Researcher: The target's only tryptophan sits on a helix in the site this nanobody faces. The target is a polymerase beta nucleotidyltransferase domain-containing protein from Runella, possibly just one domain of it.

Target: MQSLTTIIQYLENSLFFQTYNLEKIGIFGSVAREEDANDLDLLIDGDPSDFKKWIQFKEKIEADLAIKVDIMFEKYADPIILYRAKKDLIYATRH

Starting nanobody: QVQLQESGGGLVQAGGSLRVSCAASGRNTSNYDMAWFRQAPGKEREFLAAMTWDGRPFYGDSVRGRFTISRDYAKNSVDLQLDGLRPEDTAVYYCAAGRYRPSGFNPLELDYWGQGTQVTVSS

Here is the predicted structure of the unmutated complex.
Amino acid sequence: MQSLTTIIQYLENSLFFQTYNLEKIGIFGSVAREEDANDLDLLIDGDPSDFKKWIQFKEKIEADLAIKVDIMFEKYADPIILYRAKKDLIYATRH
Amino acid sequence: QVQLQESGGGLVQAGGSLRVSCAASGRNTSNYDMAWFRQAPGKEREFLAAMTWDGRPFYGDSVRGRFTISRDYAKNSVDLQLDGLRPEDTAVYYCAAGRYRPSGFNPLELDYWGQGTQVTVSS
Repeated sequence: MQSLTTIIQYLENSLFFQTYNLEKIGIFGSVAREEDANDLDLLIDGDPSDFKKWIQFKEKIEADLAIKVDIMFEKYADPIILYRAKKDLIYATRH
Repeated sequence: QVQLQESGGGLVQAGGSLRVSCAASGRNTSNYDMAWFRQAPGKEREFLAAMTWDGRPFYGDSVRGRFTISRDYAKNSVDLQLDGLRPEDTAVYYCAAGRYRPSGFNPLELDYWGQGTQVTVSS
């Protein structure tokens, strides 16, 4: 399992922010709590209308990090789950 | 095991309205999120609207205010009311469904797709 620090560095050194017009990518769940994790949970504040673009985003990260990625779109999130995710939330940010 | 059949497409003049319907069969879909997409020739398939298993609607940015999703659990169907149609709304409209996710609706996680219904908007 890759560490939280490694995952943040990977995301911040990637071209994802420019390619997907993102300012930040949220990490939550077990990875953000630095616990054993089967999945990388990402919070995205983006427009999911072009869903093929987000499939490519997900698959790229999965291939590079060898971990299953679960995306939660903030716009469509369950309010209770979003509230709980935000308590653990760590951001990779555009530089 | 879930089969989706769209209907209600057709030819309409700009400014007009259509109602497209999606009937689900093969399995009770009350636990499913259901969604509408469209695809115009030469373009990527685009998310339009979704209705969660528990009745919460979501809309894509491009159709906000013009399209309305509704769901009839007794008929096992989901409808999309298309108002204020423009020629650029011309596309094949697809219904999709997936088992609900506790974290919320996710258009990336839909397992079943219909064959689509053509909507053509003339100027």

Modeller: All structures and outcomes here are computed predictions, and real binding may differ. Numbering is sequential along each chain, with no antibody scheme.

Researcher: In the binder's CDR3, S103 makes a backbone hydrogen bond with target D78, and N106 bonds to the backbone of target I71. What do S103R and N106K do?

Modeller: The variant ranks worse, with no reliable docking arrangement. Long, charged side chains may fit poorly here.

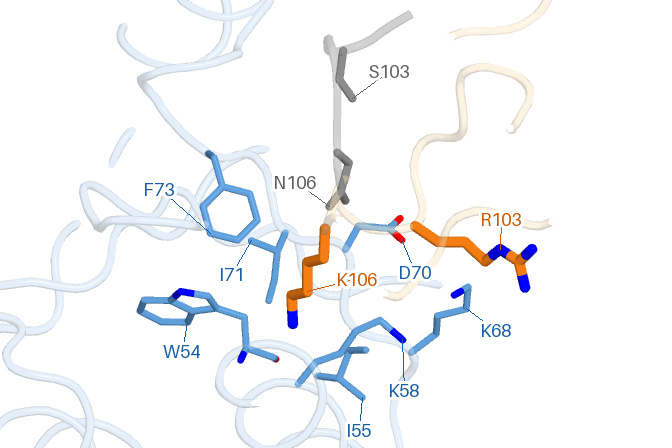
S103R and N106K, overlaid on the earlier pose near target D70 and I71, with old side chains gray, new ones orange and target residues blue. Only one of the repeated predictions is pictured each time, with dashes for its possible hydrogen bonds; the description keeps to bonds found in a majority of the models.

Researcher: What about F58L with G98A? Binder F58, in CDR2, rests against target Y76, while G98 has no steady contact.

Modeller: The pair is predicted to impair binding, and the pose becomes uncertain. Either the lost ring or a less flexible CDR3 could be responsible.

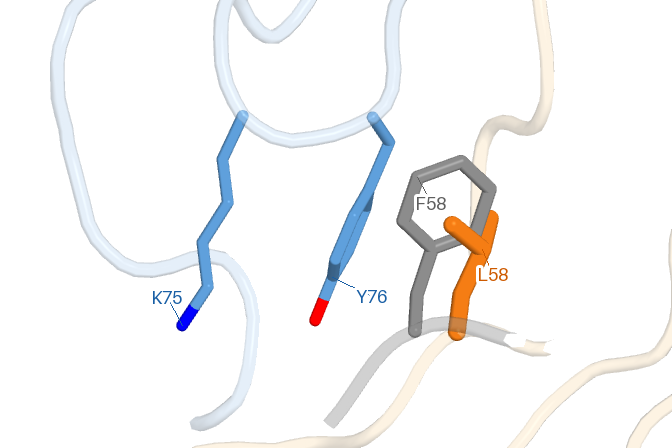
F58L beside target K75 and Y76.

Researcher: Binder R56 forms a salt bridge with target D78, and F105 meets target Y76 through both ring and backbone. How do R56K, S103N and F105S fare?

Modeller: They rank worse, without a dependable pose. Serine probably cannot replace the ring against Y76, though the other substitutions may contribute.

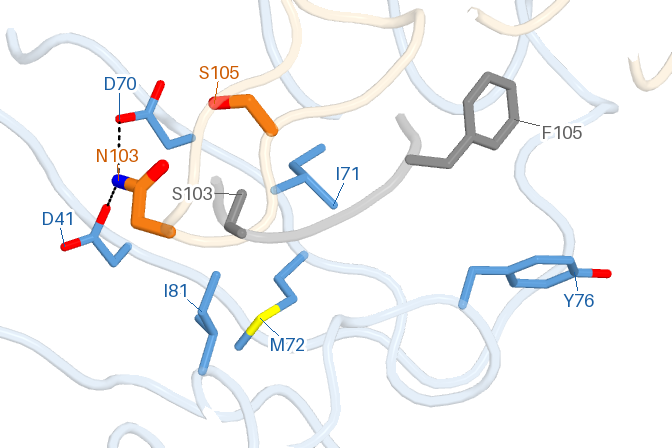
S103N and F105S near target M72 and Y76.

Researcher: And F58H, again facing target Y76, with R99Y, at a position lacking steady contact?

Modeller: The ranking is about the same, so the starting design stays. Binder H58 still lies against Y76, suggesting that another flat ring can serve, and Y99 finds no partner.

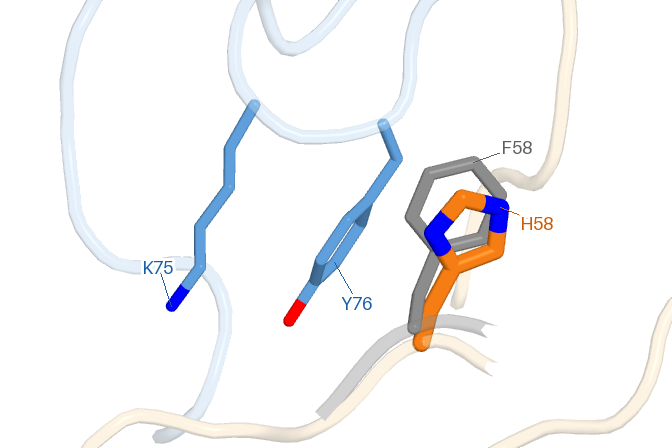
F58H next to target K75 and Y76.

Researcher: Suppose R56L, F105I and N106V replace the binder's partners for target D78, Y76 and I71.

Modeller: That is predicted to impair binding, and no placement is trustworthy. Losing a salt bridge, a ring and a hydrogen bond together may outweigh any added hydrophobicity.

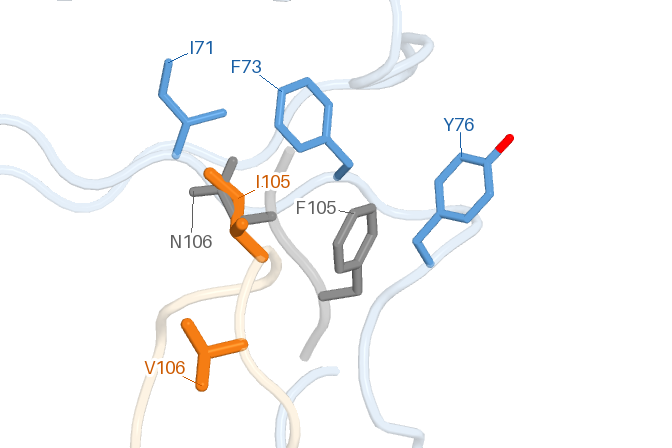
F105I and N106V near target I71, F73 and Y76.

Researcher: How about Y100R, S103F and P107I? Binder Y100 has no steady contact, S103 has its backbone bond to target D78, and P107 touches target F73 and Y76.

Modeller: This variant ranks better, and all three substitutions carry forward. Binder F103 keeps the backbone bond and nestles among target F28, D41, D70, M72 and I81. Binder I107 meets target P48 and F51, while R100 has no steady partner. The added nonpolar burial plausibly outweighs losing the salt bridge from binder E44 to target K52, but no substitution can be credited alone.

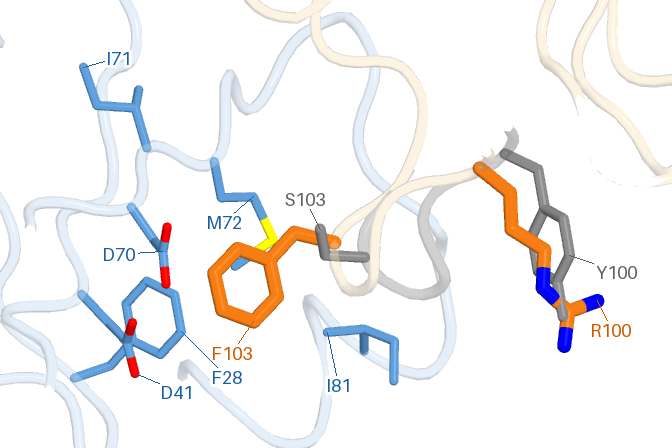
S103F and Y100R, with target F28, D41, M72 and I81.

Researcher: With binder F103 in that pocket, and R56 now bonding to the backbone of target A77, what happens with R56D and F103Y?

Modeller: The variant ranks far worse and cannot be placed reliably. Aspartate may repel target D78, and the tyrosine hydroxyl may be awkward to bury.

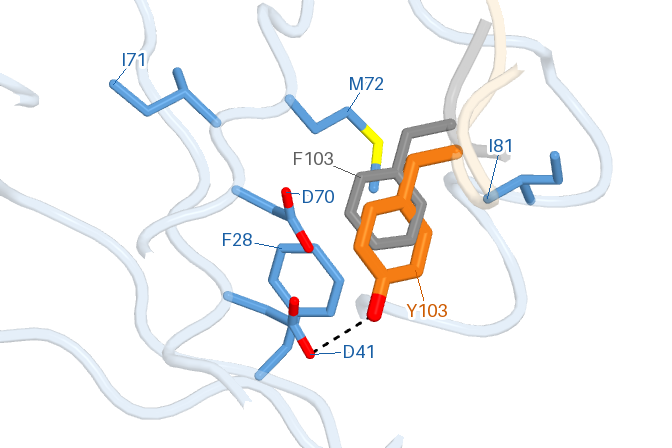
F103Y among target F28, D41, D70 and M72.

Researcher: What of F58I, F103H and I107S, at the contacts with target Y76, the F28 pocket, and P48 and F51 respectively?

Modeller: They are predicted to impair binding. Binder I58 still touches Y76. Binder H103 hydrogen-bonds to target D41 but loses D70, M72 and I81, and S107 only grazes its neighbours. The new bond apparently does not repay the lost packing.

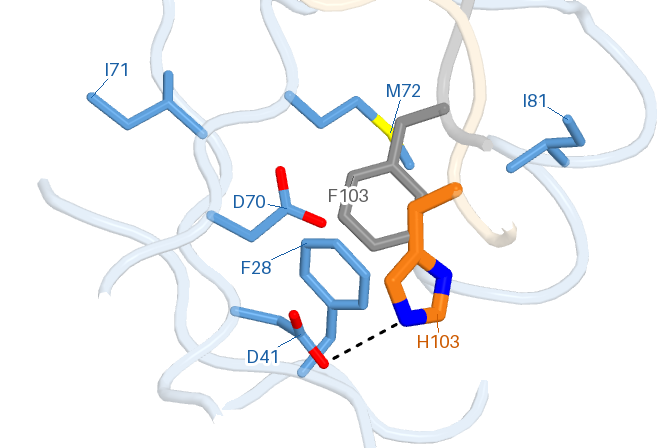
F103H beside target F28, D41 and M72.

Researcher: Binder L108 sits against target F51, I55, F73 and the tryptophan, W54. What does L108I do?

Modeller: It ranks far better and joins the best design so far. Isoleucine keeps those contacts and adds target K58, while binder N106 gains target F73 and I107 gains target Y76. Branching closer to the backbone seems to seat this whole stretch more snugly.

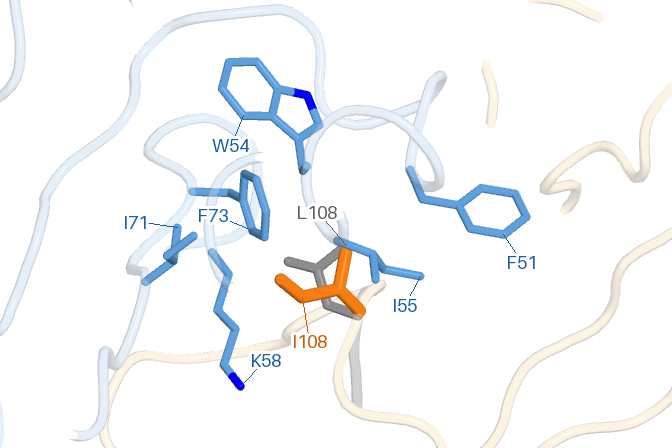
L108I against target F51, W54, I55, K58 and F73.

Researcher: And F103R in the target's F28 pocket, with I108L on its W54 patch?

Modeller: Predicted binding is greatly impaired, and the pose is unresolved. Returning to leucine probably costs the recent gain, and arginine may suit the partly nonpolar pocket poorly despite its aspartates.

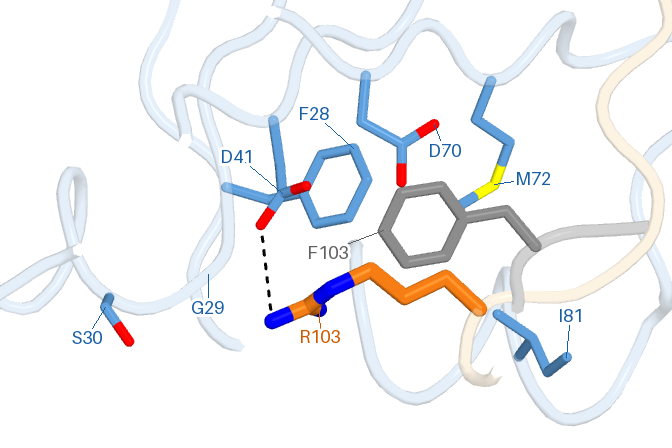
F103R near target F28, D41 and D70.

Researcher: Binder R56 now just brushes target A77, D78 and P79. Binder R101 forms a salt bridge with target D70 but lies near target K68, a like charge. What about R56S and R101T?

Modeller: They rank worse. Neither shorter side chain holds a steady contact, so the arginines' reach or charge may help on this acidic surface.

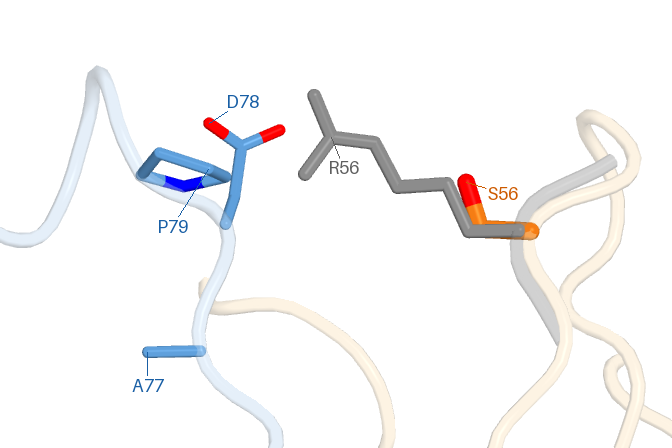
R56S near target A77, D78 and P79.

Researcher: How do F105L and E109W fare? Binder F105 lies against target Y76, and E109 forms a salt bridge with target K58.

Modeller: The variant ranks far worse, with no credible pose. Giving up the ring contact and the charge pair could each hurt.

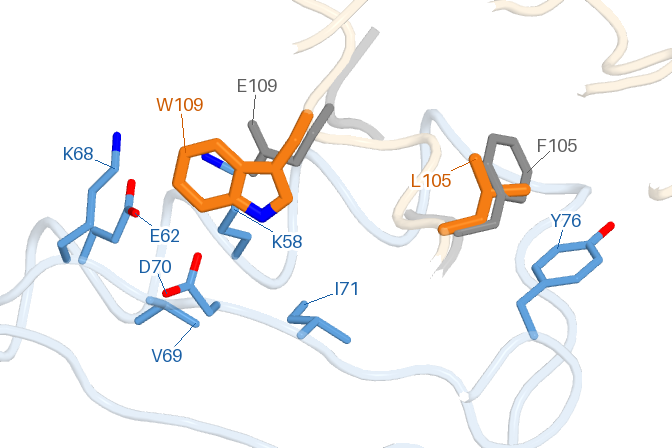
E109W and F105L, with target K58 and Y76.

Researcher: And R101N, F105L and I108D, changing the partners of target D70, Y76 and the W54 patch?

Modeller: They are predicted to impair binding severely, leaving the docking uncertain. A carboxylate against a hydrophobic patch is a likely cost, although it is not isolated here.

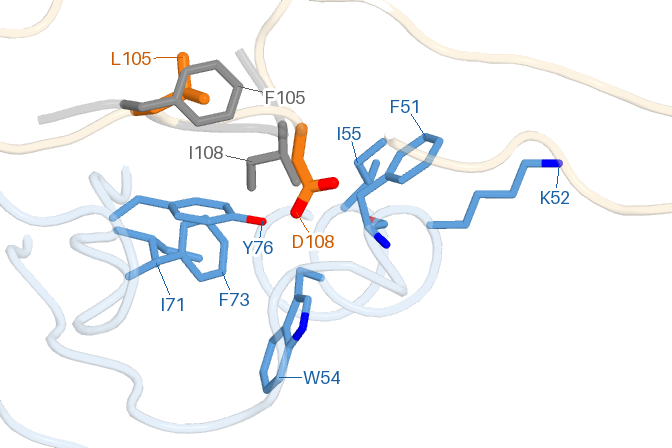
I108D and F105L, overlaid on the earlier pose near target F51, W54 and Y76.

Researcher: What do F105R, at target Y76, and I108W, at the W54 patch, do together?

Modeller: They rank far worse, and the binder has no convincing position. Tryptophan may be too bulky for the patch, and arginine may replace the phenyl ring poorly.

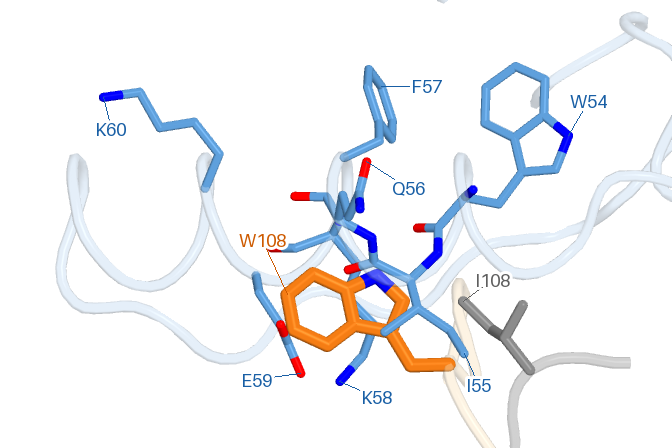
I108W, overlaid on the earlier pose by target W54, I55 and K58.

Researcher: Consider P102I, F103Y and E109Y. Binder P102 skims target I81, F103 fills the F28 pocket, and E109 pairs with target K58.

Modeller: The result ranks far worse. Binder I102 still only skims I81, and Y103 stays in the pocket, adding a hydrogen bond to target D41. Binder Y109 leans on K58 without a salt bridge, and I107 loses target Y76. Those losses may matter, but the contacts do not clearly explain so large a drop.

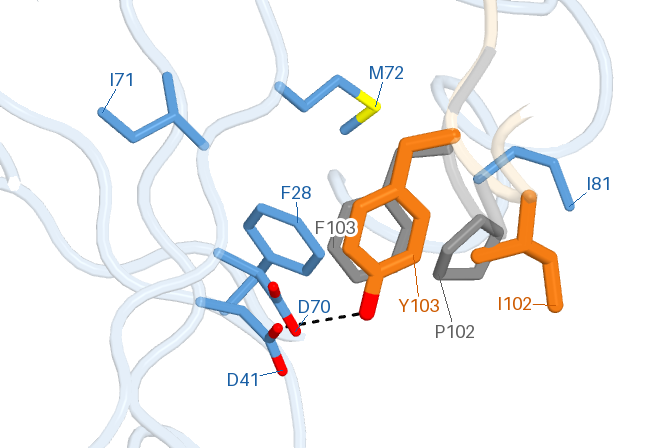
F103Y and P102I near target F28, D41 and I81.

Researcher: Binder D54, in CDR2, lies near the likewise negative target D78, and binder R99 has no steady contact. What about D54N with R99P?

Modeller: The pair is predicted to improve binding, and both carry forward. Neither new residue contacts the target steadily. Asparagine removes a likely repulsion and proline may stiffen CDR3, but their effects cannot be separated. Binder R101 also leaves target K68 and D70, so its salt bridge appears dispensable.

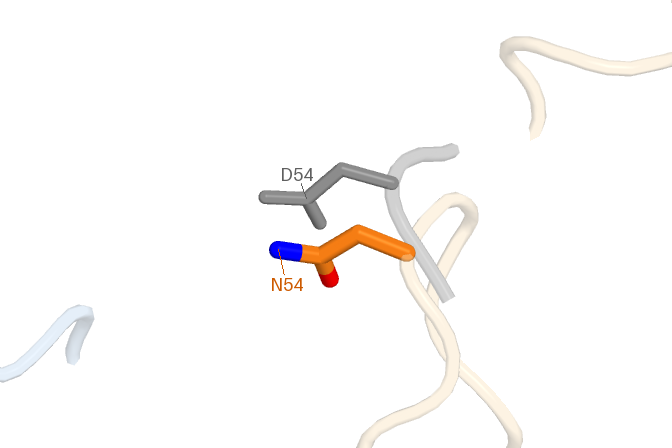
D54N, with no target residue close enough to draw.

Researcher: How do R56L, I107M and I108V fare? Binder R56 bonds to the backbone of target A77, I107 touches target P48, F51, F73 and Y76, and I108 covers the W54 patch.

Modeller: They rank far worse. Binder L56 touches target D78 but loses the hydrogen bond, M107 trades target F73 for S49, and V108 falls short of target K58. A looser fit is plausible, and branching alone may not suffice at 108.

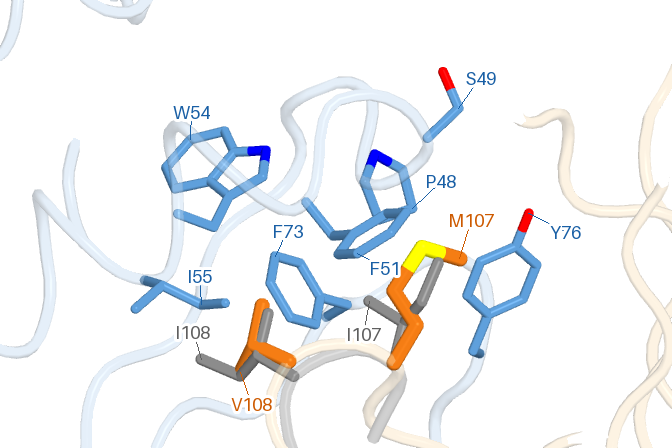
I108V and I107M against target P48, F51, W54 and F73.

Researcher: And I108L by itself, where isoleucine touches target F51, W54, I55, K58 and F73?

Modeller: It is predicted to impair binding greatly. Leucine loses K58, binder N106 and I107 lose F73, and binder R45 loses F51. This mirrors L108I and suggests that side-chain shape here governs how the neighbours sit.

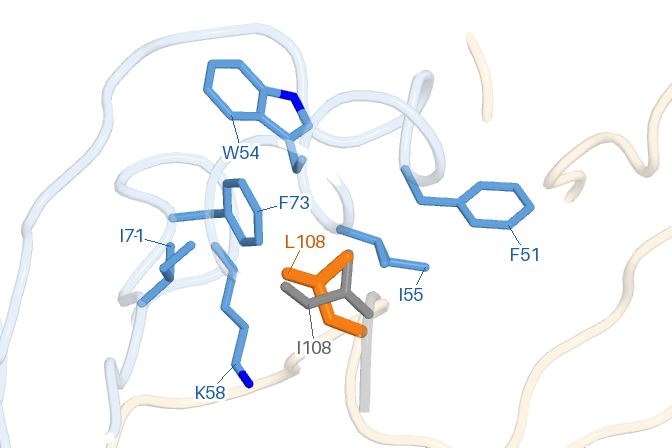
I108L beside target F51, W54, K58 and F73.

Researcher: Which design is best overall?

Modeller: The one carrying D54N, R99P, Y100R, S103F, P107I and L108I. It ranks far better than the start, and its interface is predicted with confidence.

Final nanobody: QVQLQESGGGLVQAGGSLRVSCAASGRNTSNYDMAWFRQAPGKEREFLAAMTWNGRPFYGDSVRGRFTISRDYAKNSVDLQLDGLRPEDTAVYYCAAGPRRPFGFNIIELDYWGQGTQVTVSS

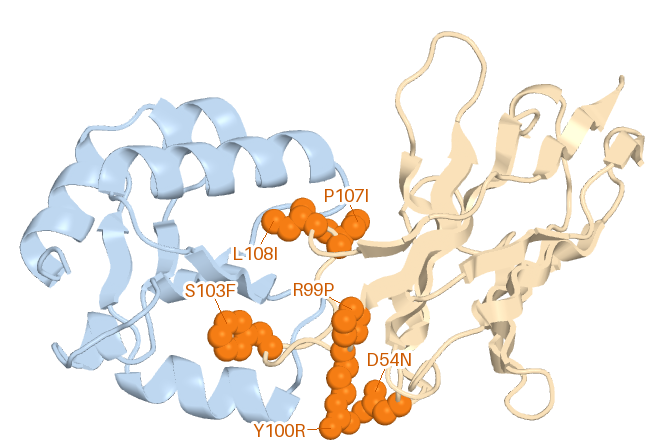
The final complex, with the target pale blue, the binder pale orange and the changed side chains as orange spheres.

Researcher: What does this target want from a binder?

Modeller: The predictions favor a closely fitted, hydrophobic CDR3. The clearest preference is isoleucine over leucine at binder 108, against target F51, W54, I55, K58 and F73. Evidence from combined substitutions supports phenylalanine at 103 in the target's F28 pocket, isoleucine at 107 by target P48 and F51, and rings at 105 and 58 against target Y76.

Around that core, they favor keeping binder R56 and N106 for hydrogen bonds to the target backbone, and E109 for target K58. Framework F37 and R45 rest on target F51, and binder D61 pairs with target K75. The things to avoid appear to be acidic residues near target D78, polar or charged replacements at binder 103, 105, 107 and 108, and a larger or smaller side chain at 108.